Biochemist: The target is an oxidoreductase from Gammaproteobacteria.

Target sequence: MEASTLTFQELFRPGSASNGCTVAERCSSDFLINERSLLNAIVMADGGHSDFMGCFVKGFLEQNKQSNSRLLLREPAETESGRILLYICPECGDIGCGAYAVSVRQNDDFFTWDSFAYENGYEEPRIIEGVGPFTFEKHAYEAVINDAATF

Starting minibinder: GKRIERYRATPNIEGKNLTGVLRINEEEEDYISIVFQQFGEKPISAKVKSEEEVKEVMKKYGVIEKLN

Modelled complex:
């Protein structure tokens, strides 16, 4: 199986304040797989809304440390399904607001992301077809996940 | 029932207007669970037993719009 490239870009969510409503500004990570936005691919395949932020969030060190450890398989996933959250609610961050998540596996040479799903903790995961699986060379994957953790 | 409702809300708490998500869930028991949550903050929870109480909490929390 041919490995994919993994990088990330800033996912900027502008804040606003109008008519008594405040929308939080967020700078977070969107993964680029083969130089293409993963969030966009997931949203297009799922047909849902796109108001998400990434799992590495600028200024939120504990969040970033936890995401790093989970994606490197050094800590268990927070979901009952075993999937790791990649895109979360920009206002609350909790799975209860809906999240996109992925199963992560590794062997000696590779990490693999597959079985993408929408999860909210209340309902059965909704499997998102047509996204992945993606396989990444181990050292390149680890370097990107460690770099994203400094976001 | 499996009630799952989410709203953008901006309560005034201790003189500050906060923005977050108000989640309303009907549990399997006799109550409706309501949680207000902001990213990076401790959630605020309540349990209520009637739709009238739900409406009062939604008003208190300044619900602006329903989220999907």
């Amino acid at each position: 199986m041919e490995a994919s490239t993994l990088t990330f870009q800033e996912l900027f969510r502008p804040g606003s304040a109008s008519n008594g409503c405040t929308v939080a500004e967020r700078c977070s990570s969107d993964f680029l797989i083969n130089e293409r936005s993963l969030l966009n691919a997931i949203v297009m395949a799922d047909g849902g809304h796109s108001d998400f932020m990434g799992c590495f969030v600028k200024g939120f060190l504990e969040q970033n440390k936890q995401s790093n450890s989970r994606l490197l398989l050094r800590e268990p996933a927070e979901t009952e399904s075993g999937r790791i959250l990649l895109y979360i609610c920009p206002e609350c961050g909790d799975i209860g607001c809906g999240a996109y998540a992925v199963s992560v596996r590794q062997n000696d040479d590779f990490f693999t992301w597959d079985s993408f799903a929408y999860e909210n903790g209340y309902e059965e995961p909704r499997i998102i077809e047509g996204v992945g699986p993606f396989t990444f060379e181990k050292h390149a994957y680890e370097a990107v996940i460690n770099d994203a953790a400094t976001f | 029932g499996k009630r799952i409702e989410r709203y953008r809300a901006t309560p005034n708490i201790e003189g500050k207007n906060l923005t977050g998500v108000l989640r309303i869930n009907e549990e399997e028991e006799d109550y409706i669970s309501i949680v207000f949550q902001q990213f990076g903050e401790k959630p605020i929870s309540a349990k209520v037993k009637s739709e009238e109480e739900v409406k009062e909490v939604m008003k208190k929390y300044g619900v602006i719009e329903k989220l999907n």

All structures and binding outcomes here are computed predictions rather than measurements. What does N25I do to the binder?

Structural biologist: It comes out far ahead in the prediction and becomes the parent. On strand 2, N25 hydrogen-bonds to target Y122 and rests against it. Isoleucine keeps only the packing, while binder K2 and R23 gain hydrogen bonds to that tyrosine. A nonpolar neighbour probably suits the ring, although binder R8 loses its salt bridge to target D51.

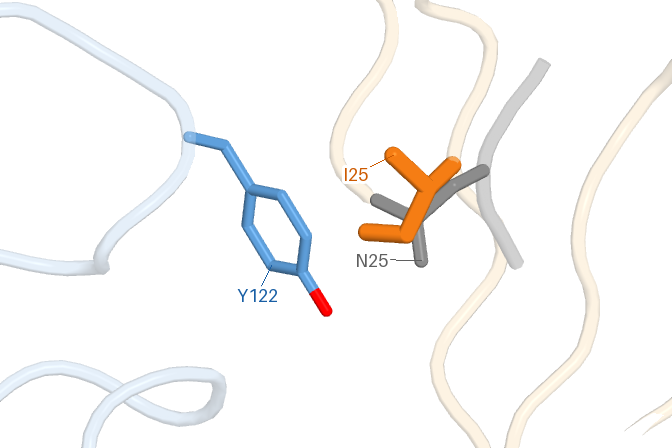
N25I beside target Y122, with the old side chain gray, the new one orange and target residues blue. Dashes in these pictures mark polar contacts in a single prediction; the discussion ignores those that don't recur across predictions.

Biochemist: And R8K+F39G?

Structural biologist: That falls far behind, with no reliable placement on the target. In the parent, R8 pairs with target E91, and loop residue F39 nestles among target residues including M53, V57 and F60. Glycine would empty that hydrophobic site, a plausible cause, though neither mutation is isolated.

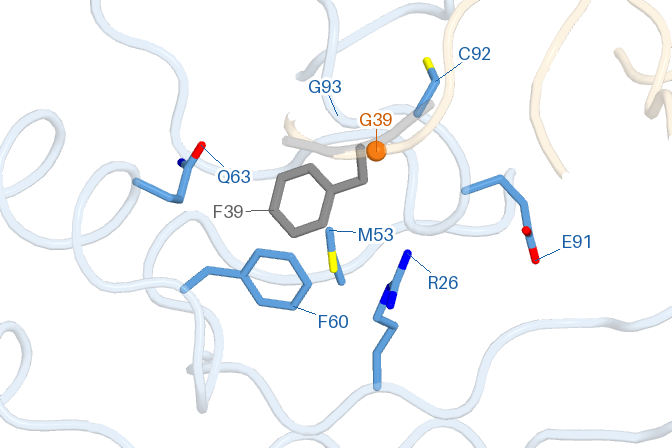
F39G overlaid on the parent's pose, near target M53, F60 and E91.

Biochemist: What about K2Y+R6I+Q38L?

Structural biologist: It also lands far behind, its position uncertain. The parent's K2 and R6 hydrogen-bond to the target backbone at Y122 and G96 respectively, while Q38 only grazes the target. Replacing those two long, positive donors may be the cost.

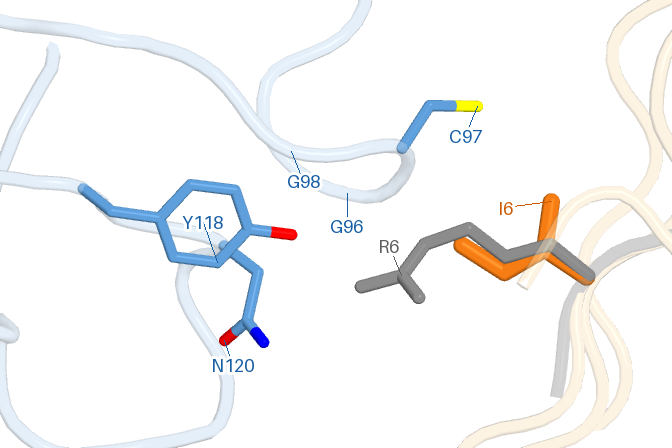
R6I overlaid on the parent's pose, near target G96 and C97.

Biochemist: How does R23G+E27D fare?

Structural biologist: It comes out behind. Glycine on strand 2 gives up R23's salt bridge to target D94 and hydrogen bond to Y122, and the shorter loop aspartate loses a faint contact with that tyrosine. Either could matter.

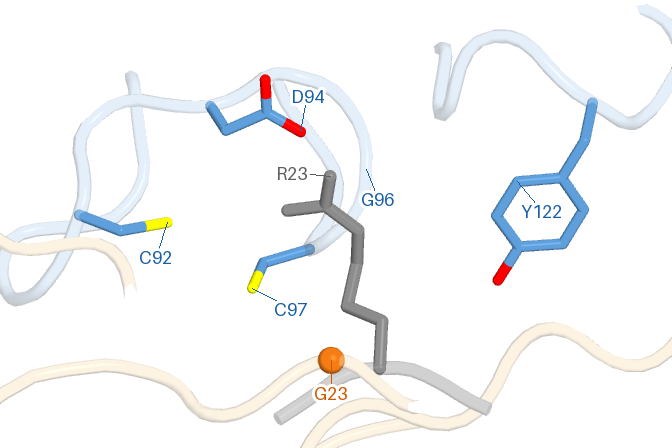
R23G near target D94, G96, C97 and Y122.

Biochemist: And I4Y+R23M+I64K?

Structural biologist: Far behind, without a dependable pose. The parent's I4, on strand 1, lies against target Y122 and E123, and its I64, on strand 5, against target C21. Added bulk, a charge at a nonpolar contact and methionine's inability to form a salt bridge are all possible causes.

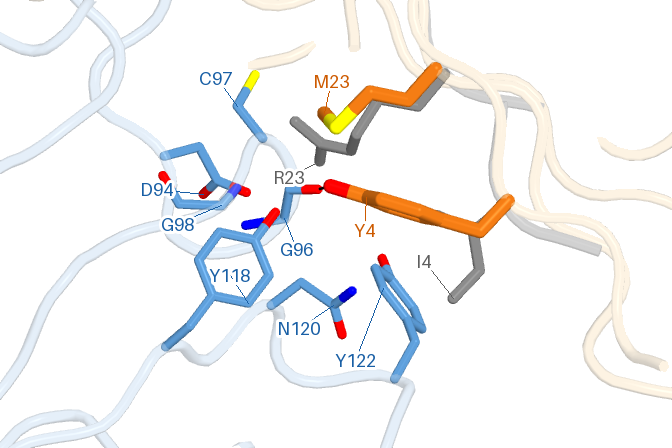
I4Y and R23M near target D94, C97 and Y122.

Biochemist: What happens with T10H+D30E+E53K?

Structural biologist: This variant moves ahead and is the new parent. On strand 1, T10 merely brushes target G20, whereas histidine sits against C21, and binder L18 now meets target T22 and A24. Binder positions 30, in a loop, and 53, in the helix, make no lasting target contact. The credit cannot be divided from this variant alone.

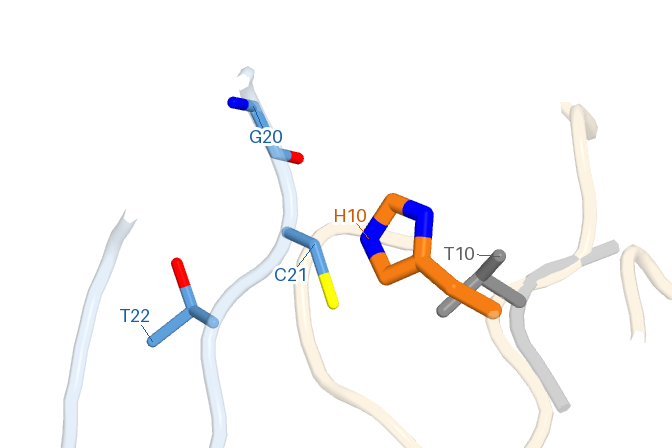
T10H beside target G20, C21 and T22.

Biochemist: What about E27D alone?

Structural biologist: The prediction puts it behind. The charge is unchanged, but the shorter side chain loses its light touch on target Y122. This mutation may therefore explain some of the R23G+E27D result.

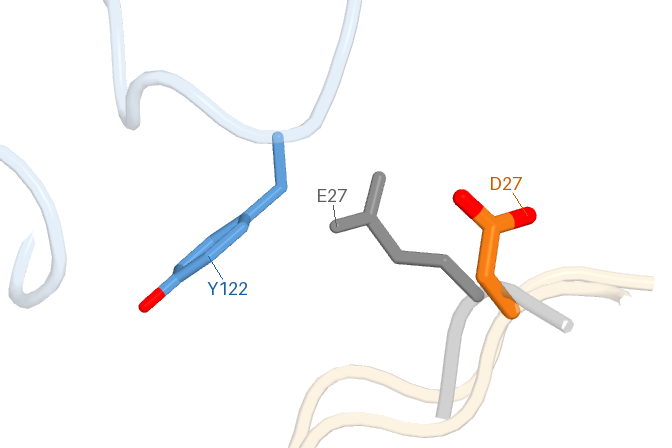
E27D near target Y122.

Biochemist: And K53E?

Structural biologist: That reversal comes out behind, so the lysine appears to contribute to the earlier gain. Neither residue holds a target contact, so contacts don't explain it. Longer-range electrostatics or an effect on the helix is conceivable.

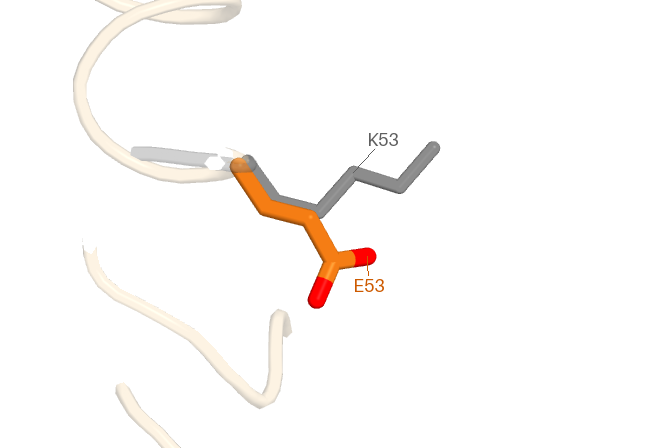
K53E, with no target residue close enough to draw.

Biochemist: How does T19H do?

Structural biologist: It drops far behind. In the binder's loop, T19 makes a backbone-to-backbone hydrogen bond with target T22 and also bonds to E91. Histidine still touches T22 but loses both bonds, and binder L18 loses its packing. The larger ring probably shifts the loop.

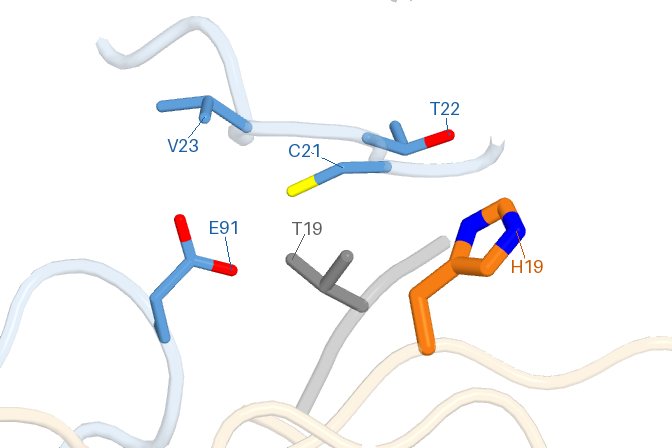
T19H near target T22, V23 and E91.

Biochemist: And I4K+L18S+E27M?

Structural biologist: It trails far behind, and no convincing complex emerges. Binder I4 and L18 supply nonpolar contacts to target Y122 and to T22 and A24 respectively. Polar replacements may weaken both patches, though E27M could also contribute.

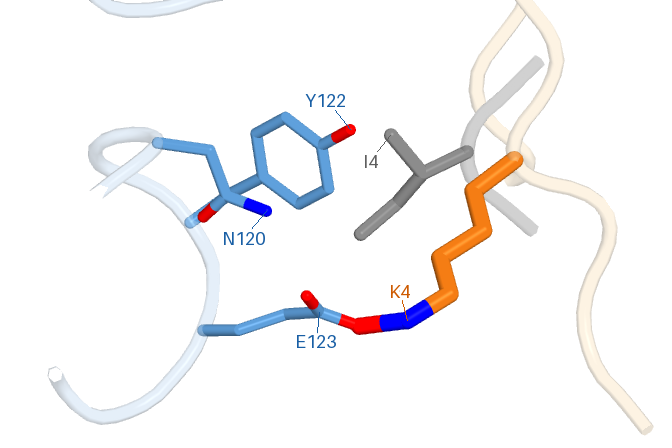
I4K near target N120, Y122 and E123.

Biochemist: What does Q37N+G62K give?

Structural biologist: It comes out ahead and takes over as parent. On strand 3, the shorter asparagine keeps glutamine's contact with target C92 but leaves D94. Binder position 62, on strand 5, has no stable target contact either way. Elsewhere, binder N17 gains a hydrogen bond to target T22, and binder R8 regains its salt bridge to target D51. The benefit may be indirect, and belongs to the pair.

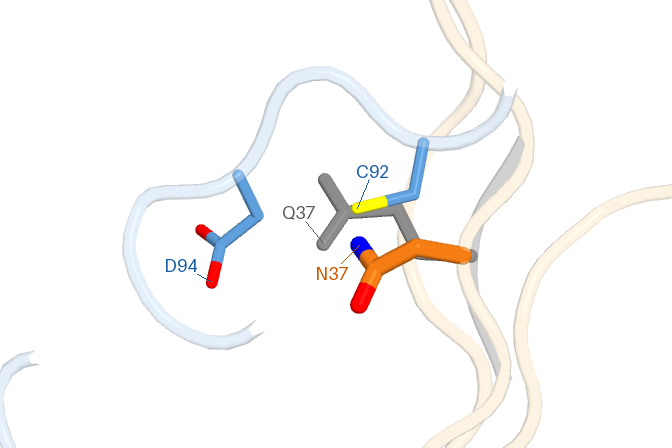
Q37N beside target C92 and D94.

Biochemist: What about R23E?

Structural biologist: That ends up far behind. The salt bridge to target D94 gives way to two neighbouring negative charges, and the hydrogen bond to target Y122 disappears. Repulsion probably adds to the loss, since the variant with glycine here suffers less against its own parent.

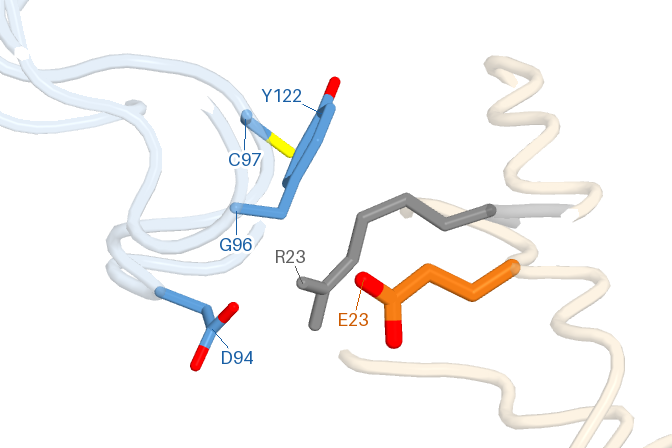
R23E near target D94, G96 and Y122.

Biochemist: And N17S+L18A+R23E?

Structural biologist: Again, far behind. In the loop, serine keeps a hydrogen bond to target T22 but loses G20 and C21, and alanine no longer reaches target A24. However, R23E is already very costly alone, so the effect of the loop mutations is unclear.

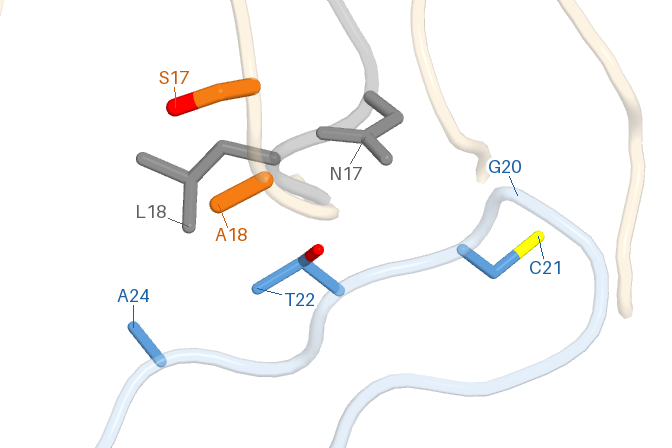
N17S and L18A near target G20, C21, T22 and A24.

Biochemist: How about T19I?

Structural biologist: The prediction places it far behind. Isoleucine branches like threonine but is larger and lacks the hydroxyl. As with histidine, the hydrogen bonds to target T22 and E91 vanish, suggesting that this spot needs a small polar side chain.

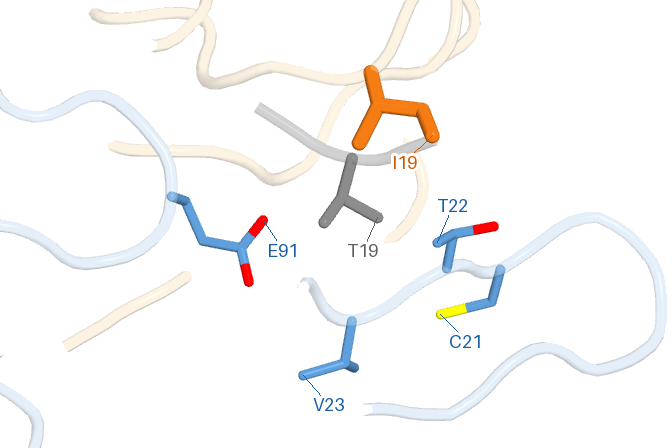
T19I near target T22, V23 and E91.

Biochemist: And R8L+N68H?

Structural biologist: It falls behind. Leucine on strand 1 still touches target E91 and removes a positive charge near target R13, but forfeits the salt bridges to D51 and E91. That seems the likelier cause, as binder position 68 makes no persistent contact, though the two aren't separated.

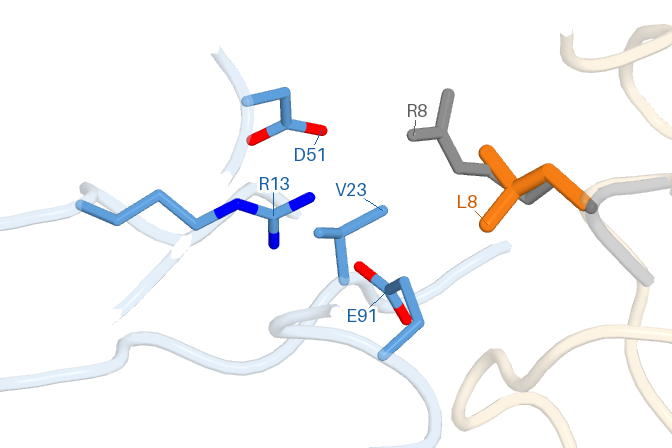
R8L among target R13, V23, D51 and E91.

Biochemist: What happens with R8W+T19Y+F39S?

Structural biologist: It comes out far behind and cannot be placed reliably. Tryptophan cannot form R8's salt bridges, tyrosine is bulky for T19's site, and serine offers little to F39's hydrophobic surroundings. Any of these could be responsible.

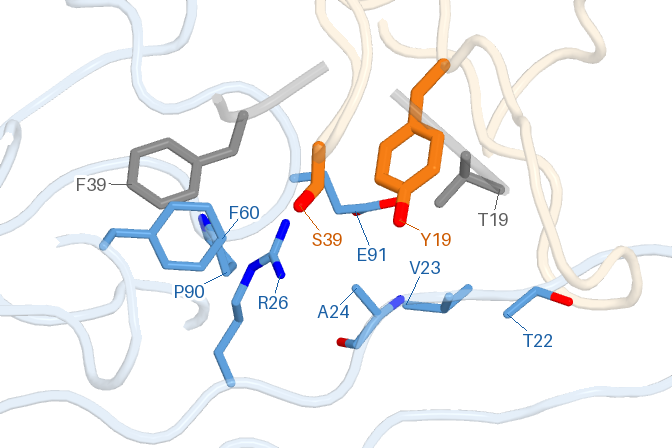
F39S and T19Y overlaid on the parent's pose, near target T22, R26, F60 and E91.

Biochemist: Which design is best overall?

Structural biologist: The one carrying T10H+N25I+D30E+Q37N+E53K+G62K, which is far ahead of the start and has a confidently predicted interface.

Its sequence: GKRIERYRAHPNIEGKNLTGVLRIIEEEEEYISIVFNQFGEKPISAKVKSEEKVKEVMKKYKVIEKLN

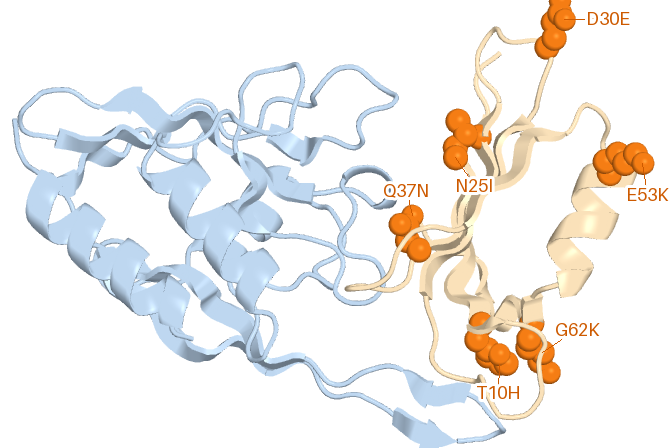
The final complex, with the target pale blue, the binder pale orange and side chains that differ from the start as orange spheres.

Biochemist: So what does this target want from a binder?

Structural biologist: The predictions favor nonpolar side chains at binder positions 4 and 25 against target Y122, and arginines at 8 and 23 facing the target's acidic D51, E91 and D94. They favor a small, hydrogen-bonding threonine at binder position 19, with N17 and L18 beside it along target T22. Binder F39 fills the hydrophobic site near target F60, although its support comes only from combined mutations. Glutamate at binder position 27 and lysine at 53 are preferred despite little or no contact. The changes to avoid are a negative charge facing target D94, larger residues at binder position 19 and, less certainly, small or polar replacements for the nonpolar contacts.